# An antibody against a carrier domain

The surface this antibody covers combines a hydrophobic patch between helices, an acidic rim and both ends of the target chain. The target is a carrier domain-containing protein from an Anaerolineales bacterium, and the binder is an Fv with a heavy chain (HC) and a light chain (LC).

Target: MSMQTVNMAQIQTTLLDVLSNLAPEKDLSLYESNTGIQEALDIDSFDYLNFLIELESLYGVAVPEADYDQLVTLDDVVDYLLDRL

Starting design: VH: QVQLKESGPGILQPSQTLSLTCSFSGFSSPSEIGAFSWIRQPSGKGLEWLAHIYQDDEKSYNPSLKSRLKISKDTSNNQVFLKITSVDTADTATYYCVQRRKAYWGQGTSVTVSS VL: DIVLTQSPGSLAVSLGQRATISCRASESLQLFSFNLLHWYQQKPGQPPKLLIYRASNRASGIPDRFSGSGSRTDFTLTINPVEADDVATYYCQQSYEDPRTFGAGTKLEIK

Predicted starting complex, target first:
Amino acid sequence: MSMQTVNMAQIQTTLLDVLSNLAPEKDLSLYESNTGIQEALDIDSFDYLNFLIELESLYGVAVPEADYDQLVTLDDVVDYLLDRL
Amino acid sequence: QVQLKESGPGILQPSQTLSLTCSFSGFSSPSEIGAFSWIRQPSGKGLEWLAHIYQDDEKSYNPSLKSRLKISKDTSNNQVFLKITSVDTADTATYYCVQRRKAYWGQGTSVTVSS
Amino acid sequence: DIVLTQSPGSLAVSLGQRATISCRASESLQLFSFNLLHWYQQKPGQPPKLLIYRASNRASGIPDRFSGSGSRTDFTLTINPVEADDVATYYCQQSYEDPRTFGAGTKLEIK
């Protein structure tokens, strides 16, 4: 699916919606964007990989496996997207 | 290293279509190519963002000129394009191609719309 | 559209002194922990050169006498100490929403 025309103001809402679907039992108001996503949301590596794959689909930004180790926090993810959008 | 170079007609007349090409090179891999913008600057004046093309070919336009602008790319030939239809003297400016990631700018190409 | 208001429009500063340039946005530019406000330097006959990205991060190769600060709507570029090579026009630019917009520019001159 092609993403909507990129709306930087909506990046926060979109990413939080994706995270809430991966960890519906977590209170995302407690999540600090500079902490590790996988550890903070207590999701396994499969769910975290799917999150990264969904970013490619949502934003049309290639995320090669070589870059996965720099994508740990929500801030890391936003930083990565802002460089490529 | 990464280089961007704009080319265009130099001079054209009102009502014509301005066609600009940005040729780019020096990227390490296709994933580093990313997104591009066109920005213009009339002589002695400020900068105006015109259009953006994303890696997935989605496009965004300055709404004040939207009906006249068309951005496109051909990544197999390392090129980004901009067309501006129905030009007039207000379109006289230096036009820059900008690679979004790390903000690489071309040197600019001067366009004059002569009355 | 987000309007960026730069002040002053021009300033003259003695060599070795501090120059301070302000940029105020009509809406908050904050996205998570980021502020999507950037600073460019432009010398005559040259394209703009990125100095500071996302409010406070120096671009590659930019000396540490250039610094940026601020958040949300109020941003500052500081040049300290000012050198002769800094004579240029400085622009702020937001990437928070389309159309991406620039301030009107601030010309820096040496007294």

All structures and binding outcomes here come from computation, not measurement. Binder residues are marked HC or LC and numbered sequentially along each chain; unmarked residues belong to the target. Each candidate is built from and compared with the parent sequence, the best design so far.

## The hydrophobic patch and the target's chain ends

What do LC Phe32Thr and LC Arg54Tyr do together? The phenylalanine rests against Gln12, Leu16, Leu74 and Val78, while the arginine forms salt bridges with Asp79 and Asp83.

Prediction: Computed binding goes down, with no reliable placement of the antibody. Lost hydrophobic bulk, lost charge pairing or both could be responsible.

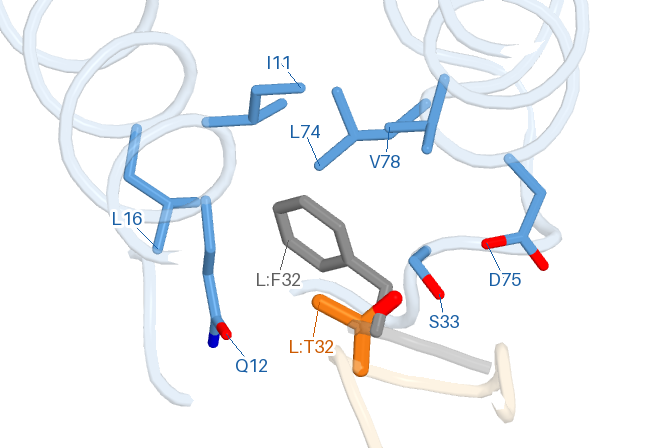
LC Phe32Thr is overlaid on the parent pose near Gln12, Leu16, Leu74 and Val78, with the old side chain gray, the new one orange and target residues blue. Only one of the repeated predictions is pictured each time, with dashes for its possible hydrogen bonds; some don't hold up in repeat predictions, and the text doesn't count them.

How does HC Tyr54Trp fare with LC Ser95Val? The tyrosine touches Val6 and Leu85, and the serine only grazes Met8.

Prediction: The pair lowers computed binding and leaves the docking uncertain. Either larger side chain may crowd its surroundings.

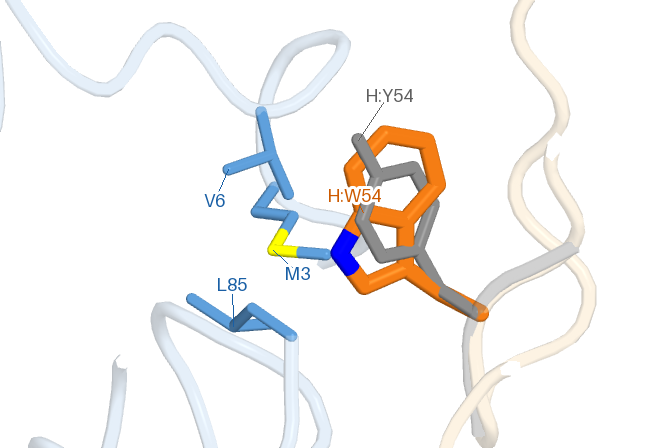
HC Tyr54Trp is overlaid on the parent pose beside Met3, Val6 and Leu85.

What about LC Leu31Tyr alone? This leucine lies against Ile11, Gln12 and Val78.

Prediction: Computed binding falls, and the new contacts cannot be assigned. Tyrosine's hydroxyl may be poorly suited to this largely nonpolar spot.

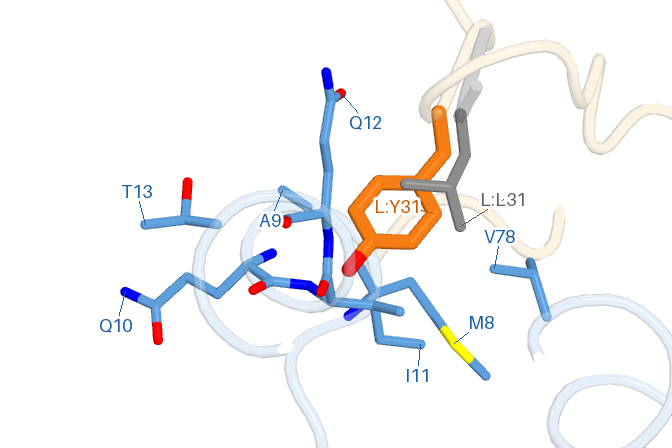
LC Leu31Tyr is superimposed on the parent pose near Met8, Ile11, Gln12 and Val78.

What follows from HC His52Tyr plus LC Phe32Tyr? The histidine brushes Leu85, and the phenylalanine covers the patch around Leu16 and Leu74.

Prediction: Computed binding drops, without a well-defined complex. Burying a hydroxyl among leucines could be costly, though the larger HC ring may also contribute.

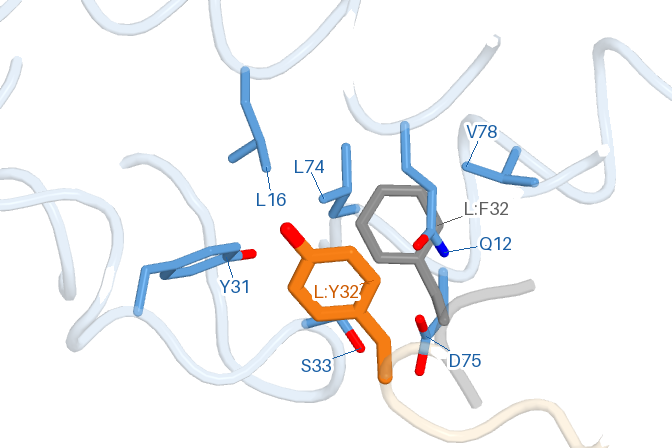
LC Phe32Tyr appears with Gln12, Leu16, Leu74 and Val78.

What happens with HC Arg101Tyr and LC Leu31Pro? The arginine contacts Asp83 and the like-charged Arg84, while the leucine meets Ile11, Gln12 and Val78.

Prediction: Computed binding goes down, and no dependable arrangement emerges. Proline may distort the first LC loop, which would mask any benefit of removing charge repulsion.

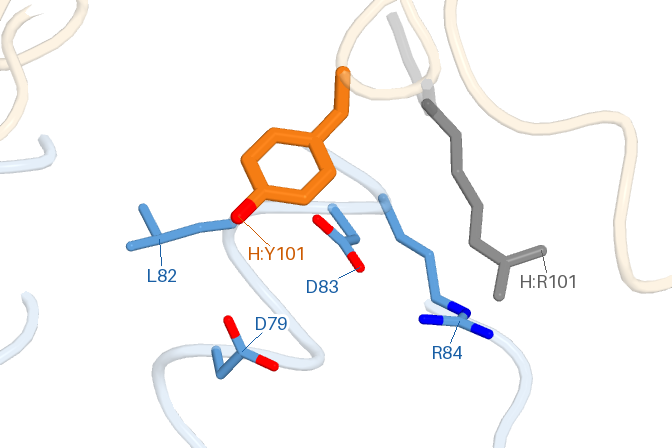
HC Arg101Tyr is overlaid on the parent pose near Asp83 and Arg84.

What does HC Tyr54His do by itself? The original ring sits against Val6 and Leu85.

Prediction: It reduces computed binding, leaving the antibody's position unresolved. A smaller, more polar ring probably covers these aliphatic residues less well.

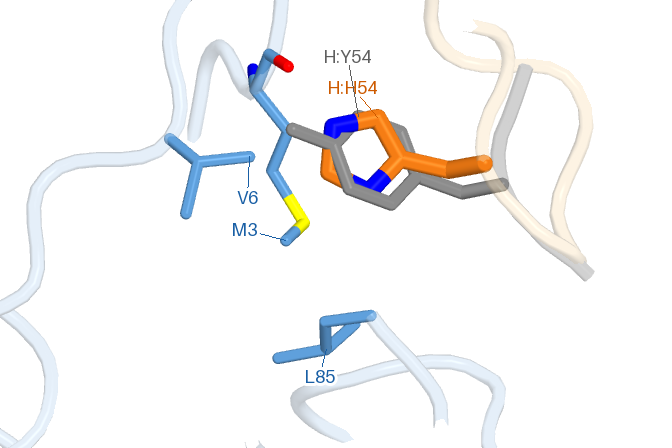
HC Tyr54His is shown with Met3, Val6 and Leu85.

And LC Leu31Asn? It replaces the leucine next to Ile11, Gln12 and Val78 with an amide of similar size.

Prediction: Computed binding declines, with no trustworthy geometry to inspect. Since size changes little, polarity is the likely problem.

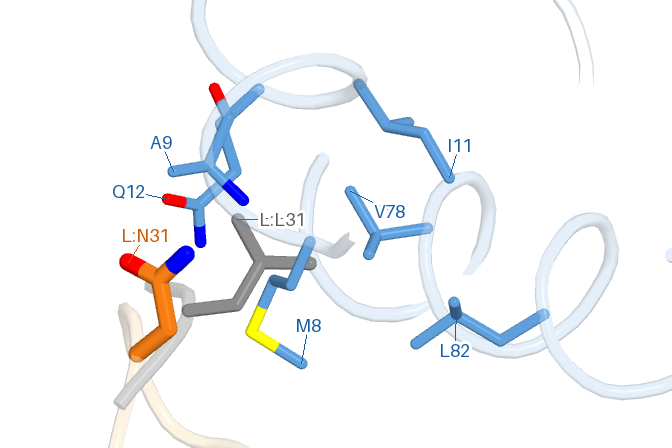
LC Leu31Asn is shown among Met8, Ile11, Gln12 and Val78.

## The helical face and its acidic rim

How do LC Leu31Phe and LC Phe34Arg act together? The leucine contacts Ile11, Gln12 and Val78; the outgoing phenylalanine lies across Asp75, Val78, Asp79 and Leu82.

Prediction: Computed binding goes up sharply, and this candidate becomes the parent sequence. LC Phe31 keeps the leucine's partners and adds Met8 and Leu82. LC Arg34 forms a salt bridge with Asp79 while still touching Leu82. Elsewhere, HC Ser31 meets Pro64, HC Glu32 pairs with Arg84, and HC Gln55 hydrogen-bonds to the Ala62 backbone. A ring without a hydroxyl plausibly fills the hydrophobic patch while a positive charge complements the rim, but neither mutation can be credited alone.

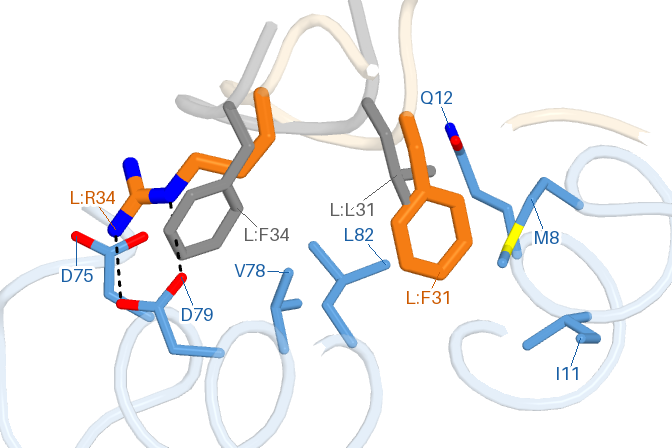
LC Leu31Phe and LC Phe34Arg appear with Met8, Ile11, Gln12, Asp75, Val78, Asp79 and Leu82.

What comes of HC Tyr54Glu with LC Phe32Leu? The tyrosine's partners are Val6 and Leu85. The phenylalanine now touches Gln12, Leu15, Leu16, Leu74 and Val78, and its backbone hydrogen-bonds to Gln12.

Prediction: Computed binding falls steeply, and the complex becomes uncertain. Both mutations remove rings from hydrophobic contacts, so either could explain the loss.

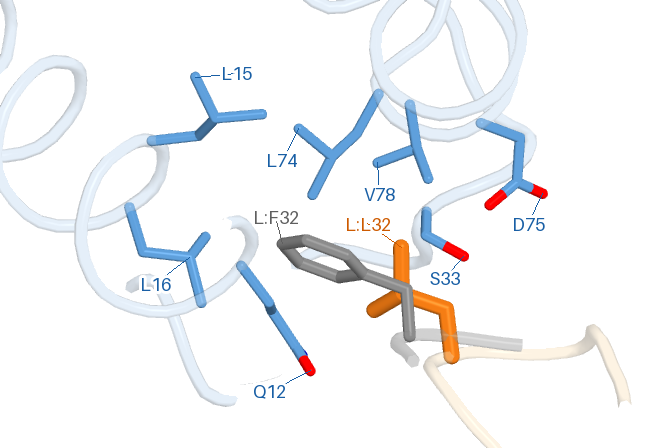
LC Phe32Leu is shown with Gln12, Leu15, Leu16, Leu74 and Val78.

## The N-terminal stretch and the second HC loop

What is the effect of LC Leu36Asn and LC Asp98Met? The leucine touches Met8 and Leu82. The aspartate lies along Thr5 and Val6, hydrogen-bonding to the Val6 backbone through both its side chain and its own backbone.

Prediction: A large drop in computed binding follows, with no credible docking. Methionine cannot reproduce the side-chain hydrogen bond, and asparagine brings polarity to a nonpolar contact; both may matter.

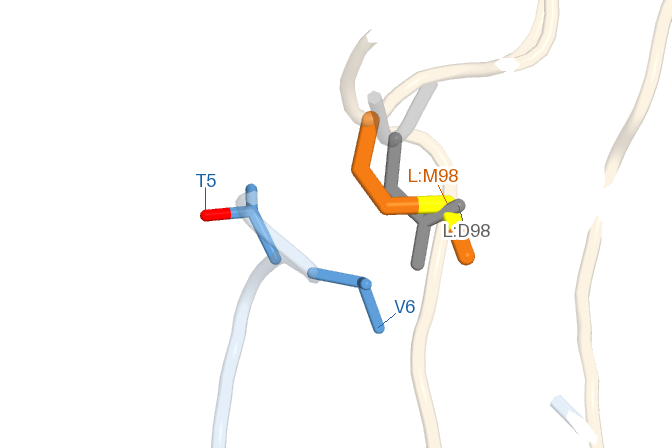
LC Asp98Met is overlaid on the parent pose beside Thr5 and Val6.

How about HC Arg101Lys with LC Phe32His? The arginine leans on Asp83, and the phenylalanine sits among Leu15, Leu16 and Leu74.

Prediction: Computed binding goes far down, and the contacts become indeterminate. Histidine may be too polar for the leucine cluster, although the lysine's effect cannot be separated.

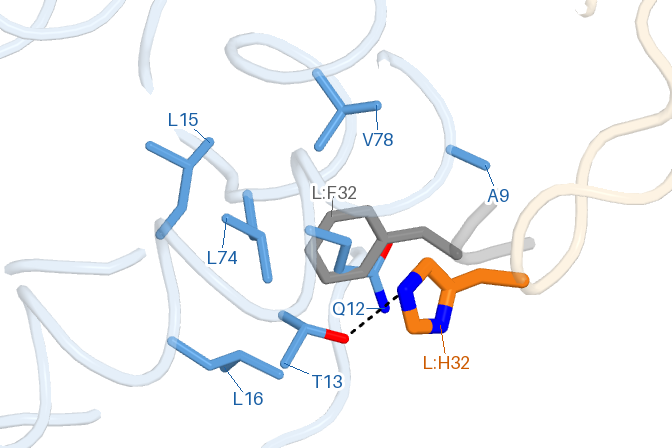
LC Phe32His appears near Gln12, Leu15, Leu16, Leu74 and Val78.

What does HC Ser60Tyr change? The serine only just reaches Gln4 and Thr5.

Prediction: Computed binding decreases. The tyrosine rests on Thr5 and HC Asp56 gains a hydrogen bond to Ser2, but LC Asp98 loses its Thr5 contact and HC Glu32 its bridge to Arg84. The ring may displace more useful contacts than it adds.

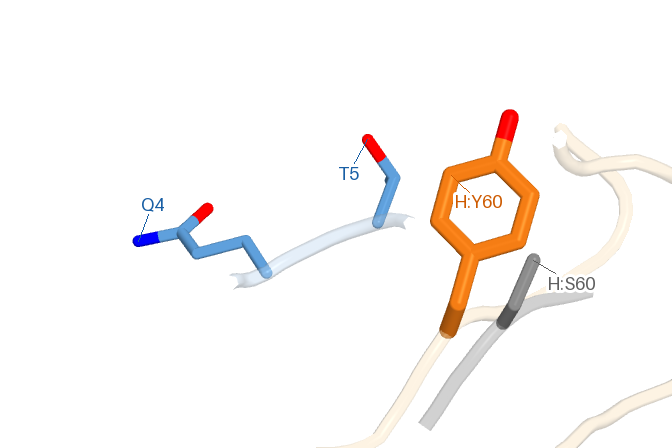
HC Ser60Tyr is shown beside Gln4 and Thr5.

Does HC His52Met make a difference? The histidine has only marginal contact with Leu85.

Prediction: Computed binding holds about level, so the parent sequence stays. Methionine finds no lasting partner. LC Tyr96 gains contact with Ala9, while the bridge from HC Glu32 to Arg84 and the bond from HC Gln55 to Ala62 disappear. These shifts may roughly cancel.

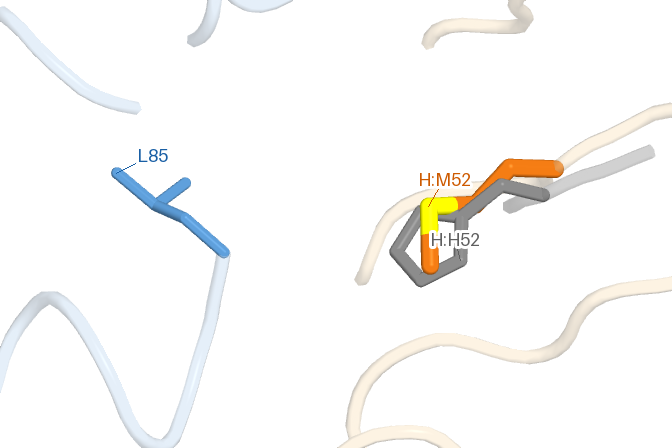
HC His52Met is shown with Leu85.

## Around the target's last helix

What results from HC Arg101Lys plus LC Leu36Phe? The arginine contacts Asp83, and the leucine lies against Met8 and Leu82.

Prediction: Computed binding drops heavily, with no clear placement. A ring might crowd LC Phe31, which shares those two partners, but the lysine could also be at fault.

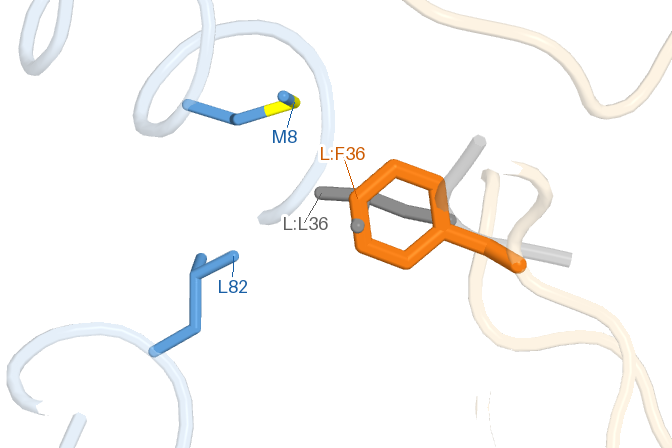
LC Leu36Phe appears with Met8 and Leu82.

How does HC Arg101Tyr fare alongside HC Lys102Glu? The arginine touches Asp83, whereas the lysine has no consistent target contact.

Prediction: Computed binding goes up, and both mutations enter the parent sequence. Neither new residue touches the target steadily. LC Arg34 gains a salt bridge to Asp75, while HC Glu32 loses its bridge to Arg84 and LC Arg100 its hydrogen bond to the Leu85 backbone. These contacts do not readily explain the gain.

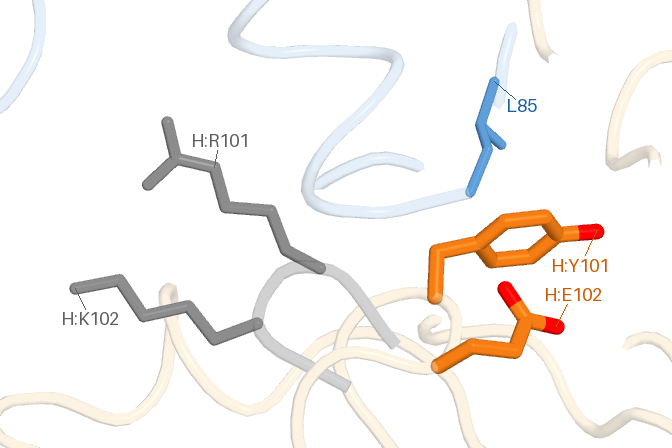
HC Arg101Tyr and HC Lys102Glu are shown near Leu85, with the earlier binder overlaid on the new pose.

What does LC Leu36Val do alone? It shortens the side chain that meets Met8 and Leu82.

Prediction: Computed binding rises, and the mutation is kept. Valine touches only Leu82. LC Ser33 gains a hydrogen bond to Asp75, LC Arg54 settles against Asp79, and LC Arg34 trades its Asp75 salt bridge for packing. A smaller, still nonpolar residue may let the loop seat better.

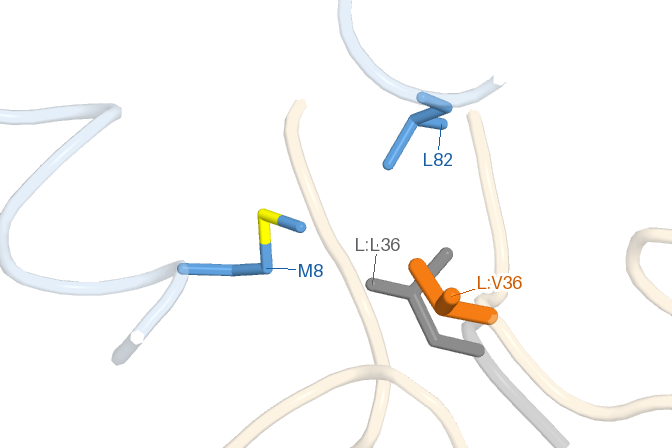
LC Leu36Val is shown with Met8 and Leu82.

## The whole interface

The best design carries HC Arg101Tyr, HC Lys102Glu, LC Leu31Phe, LC Phe34Arg and LC Leu36Val. Its computed binding is far above that of the start, and its interface is confidently modelled.

Final design: VH: QVQLKESGPGILQPSQTLSLTCSFSGFSSPSEIGAFSWIRQPSGKGLEWLAHIYQDDEKSYNPSLKSRLKISKDTSNNQVFLKITSVDTADTATYYCVQRYEAYWGQGTSVTVSS VL: DIVLTQSPGSLAVSLGQRATISCRASESLQFFSRNVLHWYQQKPGQPPKLLIYRASNRASGIPDRFSGSGSRTDFTLTINPVEADDVATYYCQQSYEDPRTFGAGTKLEIK

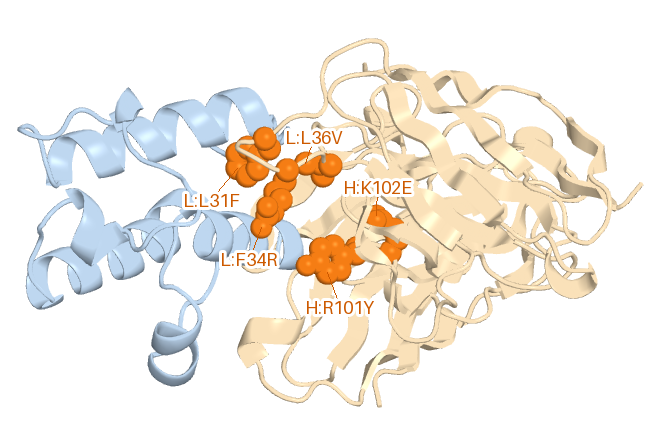
The final complex shows the target in pale blue and the binder in pale orange, with side chains that differ from the start as orange spheres.

The predictions favor a first LC loop that is hydrophobic over the patch and polar at the rim. LC Phe31 and LC Phe32 together cover Met8, Ile11, Leu15, Leu16, Leu74, Val78 and Leu82, with compact LC Val36 alongside. LC Ser33 hydrogen-bonds to Asp75, LC Arg34 pairs with Asp79, and LC Arg54 with Asp79 and Asp83.

At the target's chain ends, the modelled interface uses the ring of HC Tyr54 against Val6 and Leu85, and hydrogen bonds to the target backbone from LC Tyr96, LC Asp98 and LC Arg100. HC Tyr101, which touches Asp83 in the final complex, is favored as a pair with HC Glu102.

The clearest things to avoid are tyrosine or asparagine at LC 31, histidine at HC 54 and tyrosine at HC 60. Replacing LC Phe32, LC Arg54 or LC Asp98, or putting asparagine or phenylalanine at LC 36, also looks unfavorable, though that evidence comes only from paired mutations.